The target was a UPF0147 family protein from Candidatus Woesearchaeota archaeon.

Target sequence: MQNTVNTVDTIVGMLSQIQEDFSVPKSIRDKIKSTISILADSGADATIKCDRSLQELDDIASDPAIPVYIRTQIWNILSILESDK

Starting minibinder sequence: SEKEEEIEELAEELAENKADSVPAKQLRRYAGKLFNKARKNPSEEIIEALKVVAEALKKEADKPLSKREIKEELKEELKKKGLKEAVEAVEKIN

Structure prediction before any mutation:
Amino acid sequence: MQNTVNTVDTIVGMLSQIQEDFSVPKSIRDKIKSTISILADSGADATIKCDRSLQELDDIASDPAIPVYIRTQIWNILSILESDK
Amino acid sequence: SEKEEEIEELAEELAENKADSVPAKQLRRYAGKLFNKARKNPSEEIIEALKVVAEALKKEADKPLSKREIKEELKEELKKKGLKEAVEAVEKIN
Repeated sequence: MQNTVNTVDTIVGMLSQIQEDFSVPKSIRDKIKSTISILADSGADATIKCDRSLQELDDIASDPAIPVYIRTQIWNILSILESDK
Repeated sequence: SEKEEEIEELAEELAENKADSVPAKQLRRYAGKLFNKARKNPSEEIIEALKVVAEALKKEADKPLSKREIKEELKEELKKKGLKEAVEAVEKIN
């Protein structure tokens, strides 16, 4: 629980910064918004939220339209989320 | 700076690789961690480590390796470059 709370806050902050970057296509920014919503869902189990977030972020990171700088940030977010499991 | 430019050139190189195996994803996540450190505090050692990861990812597209095999490949390439401290860091990876 403790790691999940601190990690979620960190990841949401990082994702929110990417969402505000208009060099990122709107479709990708919408997917990032969806990932934030998954992480913020107080009604879902923490493991389920983590697994869904990992899947969605993997999909985002593989999209060729995402700027390279942002893609490497998504890779870092994935490493943080993965290590928290 | 020259290190910052080289770091972003390496980011472009890694982003062009399209391997999608589980080991390739693990290499990218490790690279993401290295890019985060490098952007905060650029160093020759982090840049060289990023180059080793880029080469390992390139080879992964042709020959998928296990996590253990990737660890051994990274150690061998770092030894070839004379990066003894980086070899020791890789030894500590679980």

All structures and outcomes here were predicted by computer rather than measured, and real binding may differ.

As a variant of the starting design, the first lead, A11K/R28H was predicted to be a far weaker binder. Binder A11, in helix 1, had only grazed target V68 and T72, while binder R28, in helix 2, had rested against target W75. The variant could not be placed reliably, so its new contacts were unknown. Lysine may have crowded the interface, or histidine may have fallen short of the tryptophan.

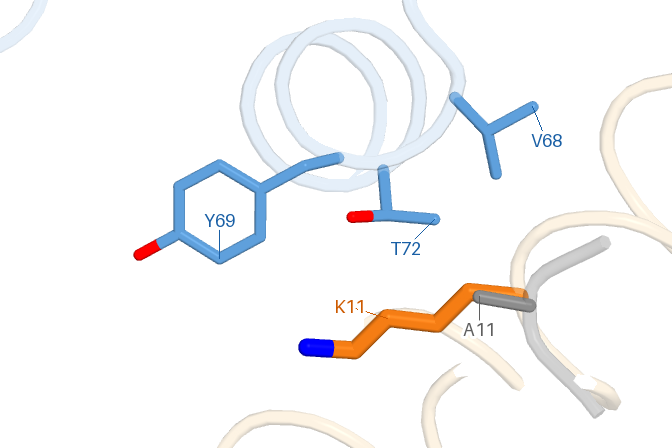
A11K laid onto the earlier pose, with the old side chain gray, the new one orange and target V68, Y69 and T72 blue. Only one of the repeated predictions is pictured each time, with dashes for its possible hydrogen bonds; a bond that most other predictions lack is treated as absent in the text.

In round 2, L14V/R29I yielded a binder expected to grip the target much less firmly than the current lead. In helix 1, L14 had leaned on target W75. In helix 2, R29 had formed salt bridges with target D58 and E82 and lain against L78 and S79. No dependable pose emerged, perhaps because the shorter, beta-branched replacements could not cover the same surfaces.

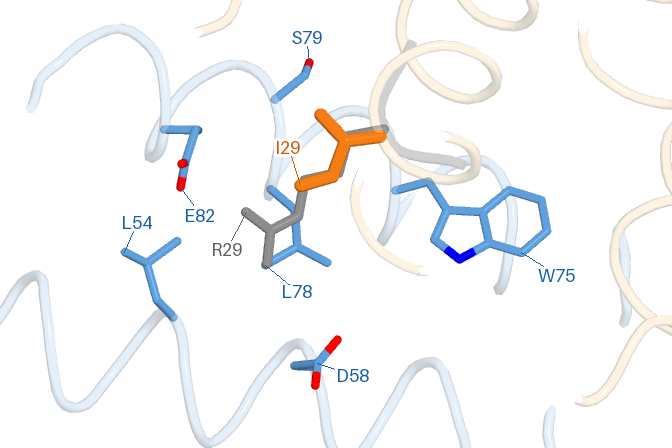
R29I with target L54, D58, W75, L78, S79 and E82.

F35Q/R39F, in round 3, greatly weakened predicted binding. Both positions lay in helix 2, where F35 had covered target T72, and R39 had met target Y69 and hydrogen-bonded to T72. The variant's placement was uncertain. Glutamine made a nonpolar side chain polar and phenylalanine could not supply arginine's hydrogen bond, so either might have been responsible.

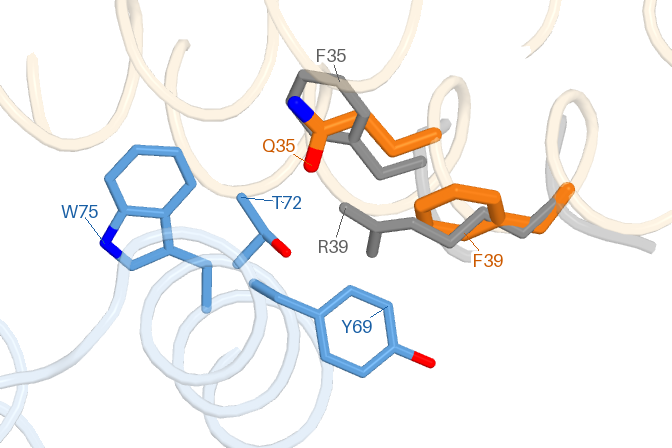
F35Q/R39F laid onto the earlier pose, with target Y69, T72 and W75.

The binder bearing L14M/K25S, in round 4, was modelled to engage the target far less tightly than the current lead. Binder L14 had contacted target W75, whereas K25 in helix 2 had scarcely reached target D58. No convincing complex formed. Methionine is also hydrophobic, which suggested that leucine's shape mattered, although a cost from losing the lysine could not be excluded.

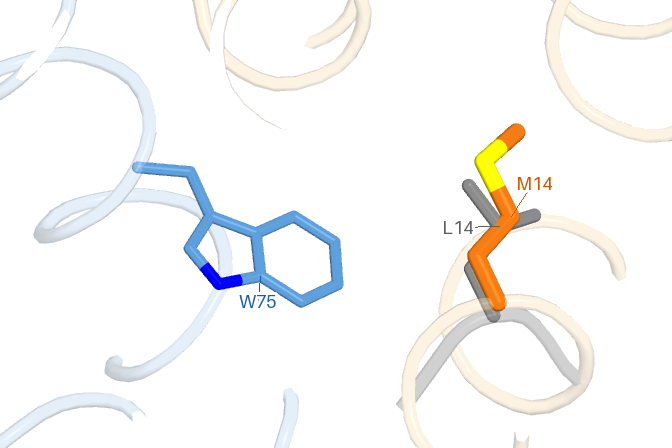
L14M beside target W75.

In round 5, R29T/R39E produced much looser predicted binding than the current lead, with no trustworthy pose. Threonine could not reproduce the reach of binder R29 toward target D58, L78, S79 and E82. Glutamate reversed the charge at binder position 39 and removed the hydrogen-bond donor for target T72. The two possible costs could not be separated.

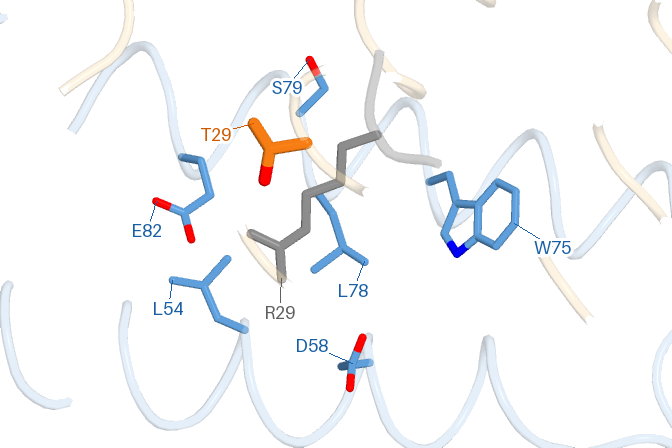
R29T with target L54, D58, W75, L78, S79 and E82.

E12Q/L14K, in round 6, was expected to weaken the complex greatly. In helix 1, E12 had rested on target V68 and L14 on target W75, and neither replacement could be located with confidence. Glutamine roughly preserves glutamate's shape, so a charge in place of the hydrophobic leucine seemed the likelier cause. The starting design remained the current lead.

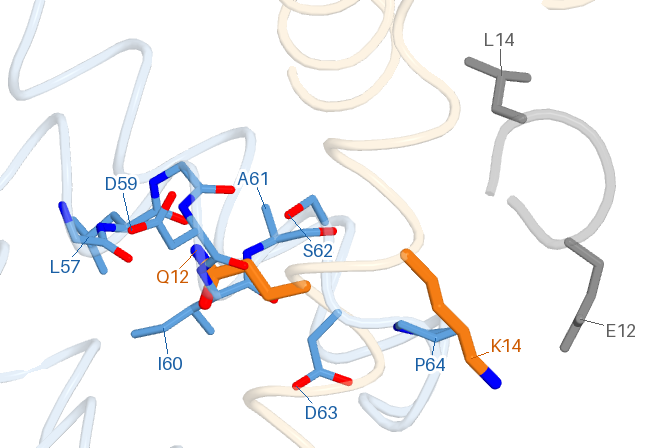
E12Q/L14K laid onto the earlier pose, with target residues E56 through P64.

As a variant of the current lead, F35L/V90I in round 7 was predicted to be a stronger binder. Binder L35 sat against target T72 as phenylalanine had, and position 90 in helix 5 made no lasting target contact before or after. Elsewhere, binder R29 settled against target E82, binder A31 met target W75, and binder K92 gained a backbone-to-backbone hydrogen bond with target D84. The smaller leucine may have let helix 2 seat more closely, though V90I could have acted through the fold. Both replacements were carried forward.

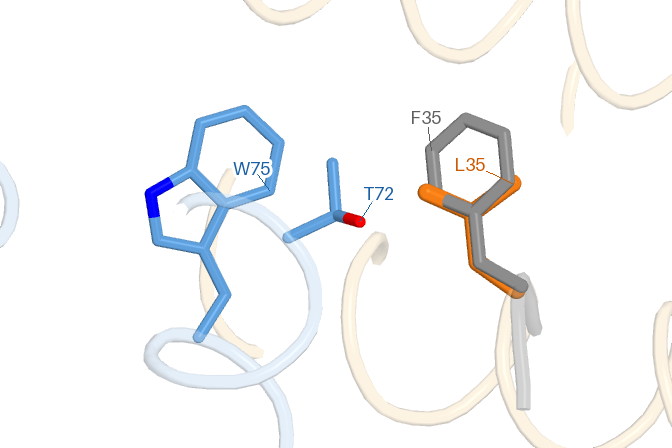
F35L with target T72 and W75.

In round 8, L35D/N94E yielded a binder predicted to grip the target far less firmly than the current lead. Binder L35 had covered target T72, and the binder's terminal N94 had hydrogen-bonded to target D84 and the backbone of E82. The new arrangement was unresolved. Aspartate was probably costly to bury, and glutamate may have been repelled by those acidic target residues.

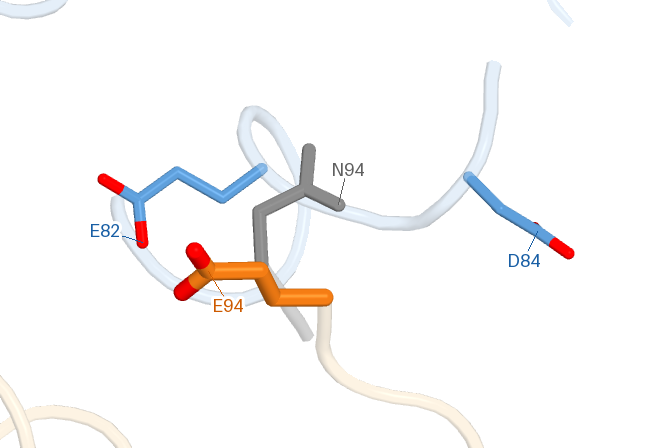
N94E with target E82 and D84.

L14V/R29Y, in round 9, sharply weakened computed binding and left no reliable pose. Valine again shortened the side chain that had met target W75. Tyrosine offered bulk at binder position 29, but a rigid, neutral ring may have been a poor substitute for a flexible arginine running along target L78, S79 and E82.

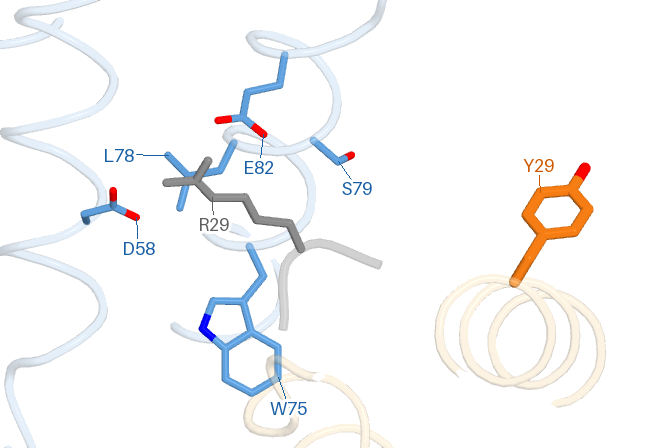
R29Y laid onto the earlier pose, with target D58, W75, L78, S79 and E82.

The binder bearing A31K/R39K, in round 10, was expected to engage the target much less tightly than the current lead. Its contacts could not be established. Binder A31 had fitted against target W75, where lysine may have lacked room. R39K kept the positive charge but gave up the flat guanidinium group, which may have suited target Y69 and T72.

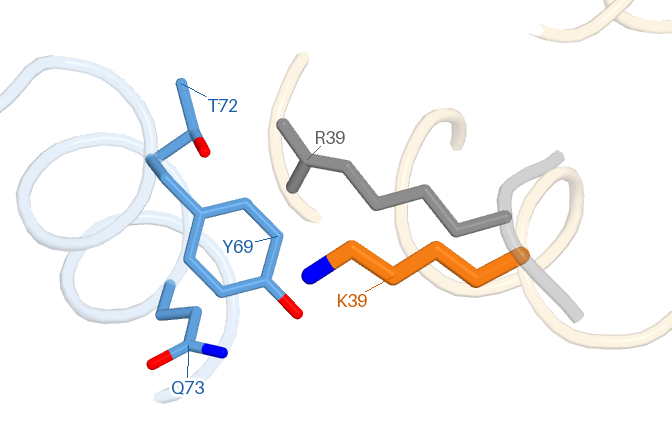
R39K laid onto the earlier pose, with target Y69, T72 and Q73.

In round 11, L14E/I93V produced far looser modelled binding than the current lead. Binder L14 had lain on target W75, and I93, in the binder's terminal loop, on target S79. No credible pose was found. A carboxylate probably suited the tryptophan's face poorly, and trimming the isoleucine may have added to the loss.

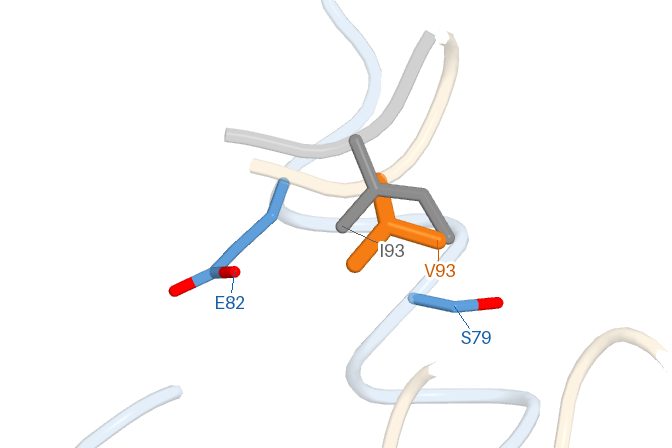
I93V laid onto the earlier pose, with target S79 and E82.

L14F/I93F, in round 12, was expected to weaken the complex severely. Binder F14 still met target W75 and binder F93 still met target S79. However, binder A15 lost its backbone hydrogen bond to target R71, and binder R29 and A31 no longer nestled against target E82 and W75, respectively. The larger rings may have kept their own contacts while pushing other residues out of place.

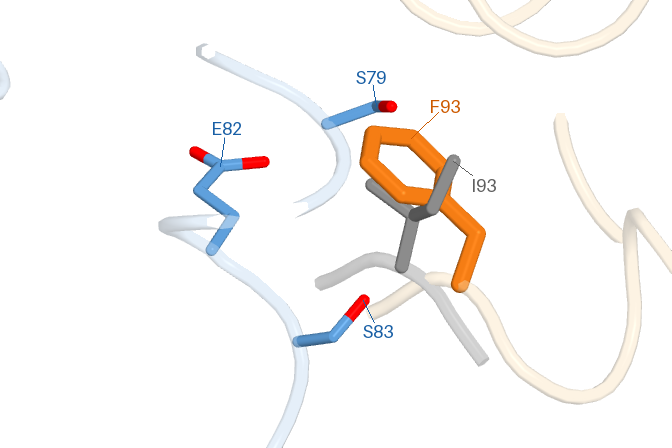
I93F with target S79, E82 and S83.

As a variant of the current lead, V22E/R28K in round 13 was a stronger binder in the prediction. Binder K28 lay against target W75 as arginine had, suggesting that a long, flexible, positive side chain suited the ring. Position 22, also in helix 2, had no persistent target contact in either form. Binder Q26 gained a hydrogen bond to target E82. Meanwhile, binder R29 lost its close fit against that glutamate, binder K92 its bond to target D84, and binder I93 its contact with target S79. These shifts did not readily explain the gain. Both replacements joined the current lead.

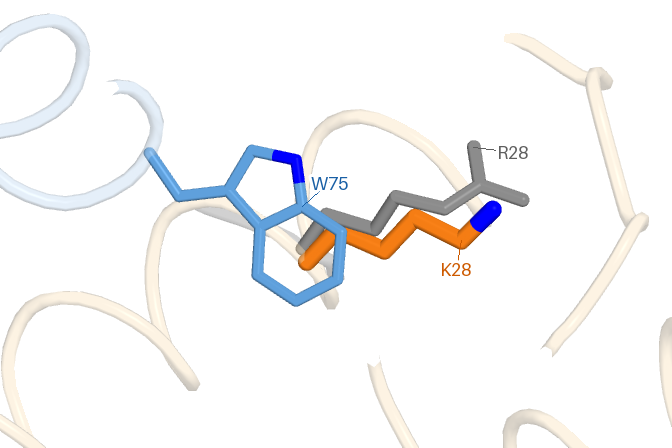
R28K beside target W75.

In round 14, R29H/L35D yielded a binder computed to grip the target much less firmly than the current lead, without a settled pose. Histidine, shorter and mostly neutral, was unlikely to span target D58, L78, S79 and E82 as binder R29 had. Aspartate again put a charge where leucine had covered target T72.

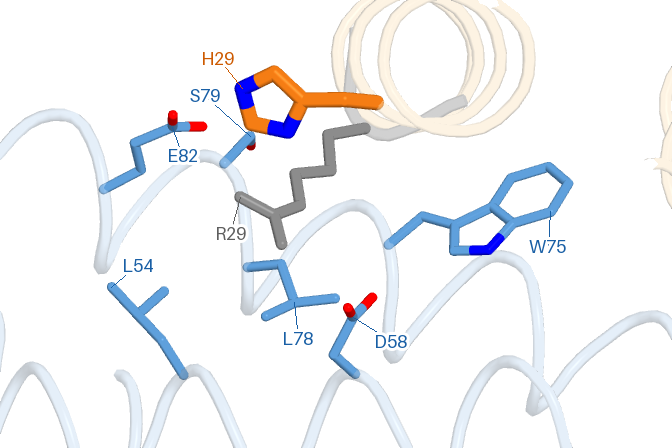
R29H laid onto the earlier pose, with target L54, D58, W75, L78, S79 and E82.

Q26N/G32Q, in round 15, greatly weakened predicted binding. In helix 2, Q26 had hydrogen-bonded to target E82, and G32 had lightly brushed target T72, W75 and N76. The variant's position was doubtful. Asparagine may have been too short for the bond, or glutamine may have obstructed a close approach that glycine allowed.

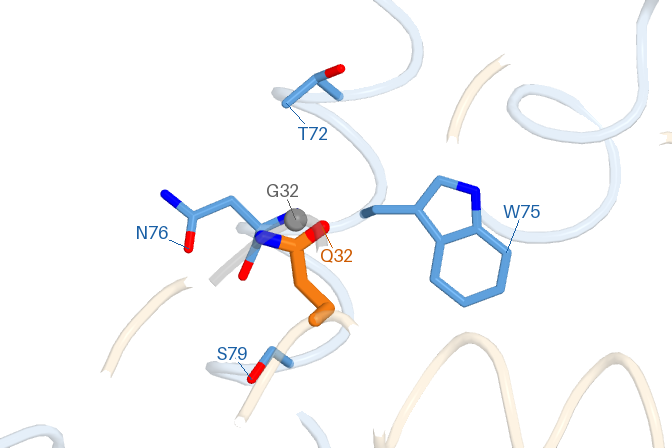
G32Q with target T72, W75, N76 and S79.

The binder bearing Q26L/K33Y, in round 16, was predicted to engage the target more tightly than the current lead. Binder L26 gave up the hydrogen bond to target E82 and found no stable partner, while binder Y33, like the lysine before it, only skimmed target N76 and S79. Binder R29 lost its salt bridges to target D58 and E82 but again lay against E82, whose backbone gained a hydrogen bond from binder N94. The contacts left the improvement largely unexplained, though the salt bridges appeared dispensable here. Both replacements were kept.

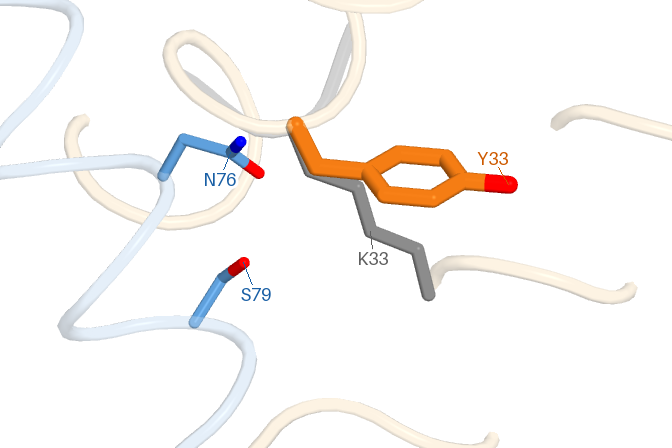
K33Y with target N76 and S79.

The best design overall carried V22E/Q26L/R28K/K33Y/F35L/V90I. It was predicted to bind far better than the start, with a confidently modelled interface.

Final sequence: SEKEEEIEELAEELAENKADSEPAKLLKRYAGYLLNKARKNPSEEIIEALKVVAEALKKEADKPLSKREIKEELKEELKKKGLKEAVEAIEKIN

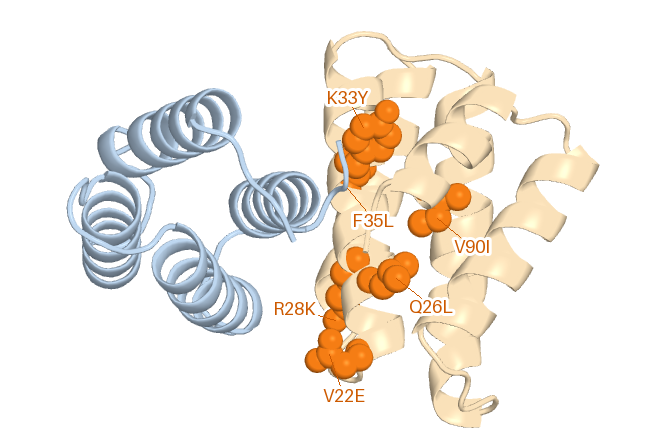
The whole final complex, with the target pale blue, the binder pale orange and side chains that differ from the start as orange spheres.

The predictions favored a binder that surrounded target W75 with leucine at position 14, a long positive side chain at 28 and a small alanine at 31, with glycine kept nearby at 32. Target T72 was best served by a hydrophobic residue such as leucine at binder position 35 and by arginine at 39, which also met target Y69. Arginine was preferred at binder position 29, along target L78, S79 and E82, even without its salt bridges. Binder A15 against target V68 and R71, binder N36 against target N76, and the binder's K92, I93 and N94 against target S79, E82 and D84 completed the final interface.

The predictions disfavored polar or acidic residues at binder position 35, changes in size, shape or charge at 14, added bulk at 11, 31 or 32, an acid at 94, and every replacement tried for R29, R39 or I93. Because replacements always came in pairs, each of these preferences remained an inference.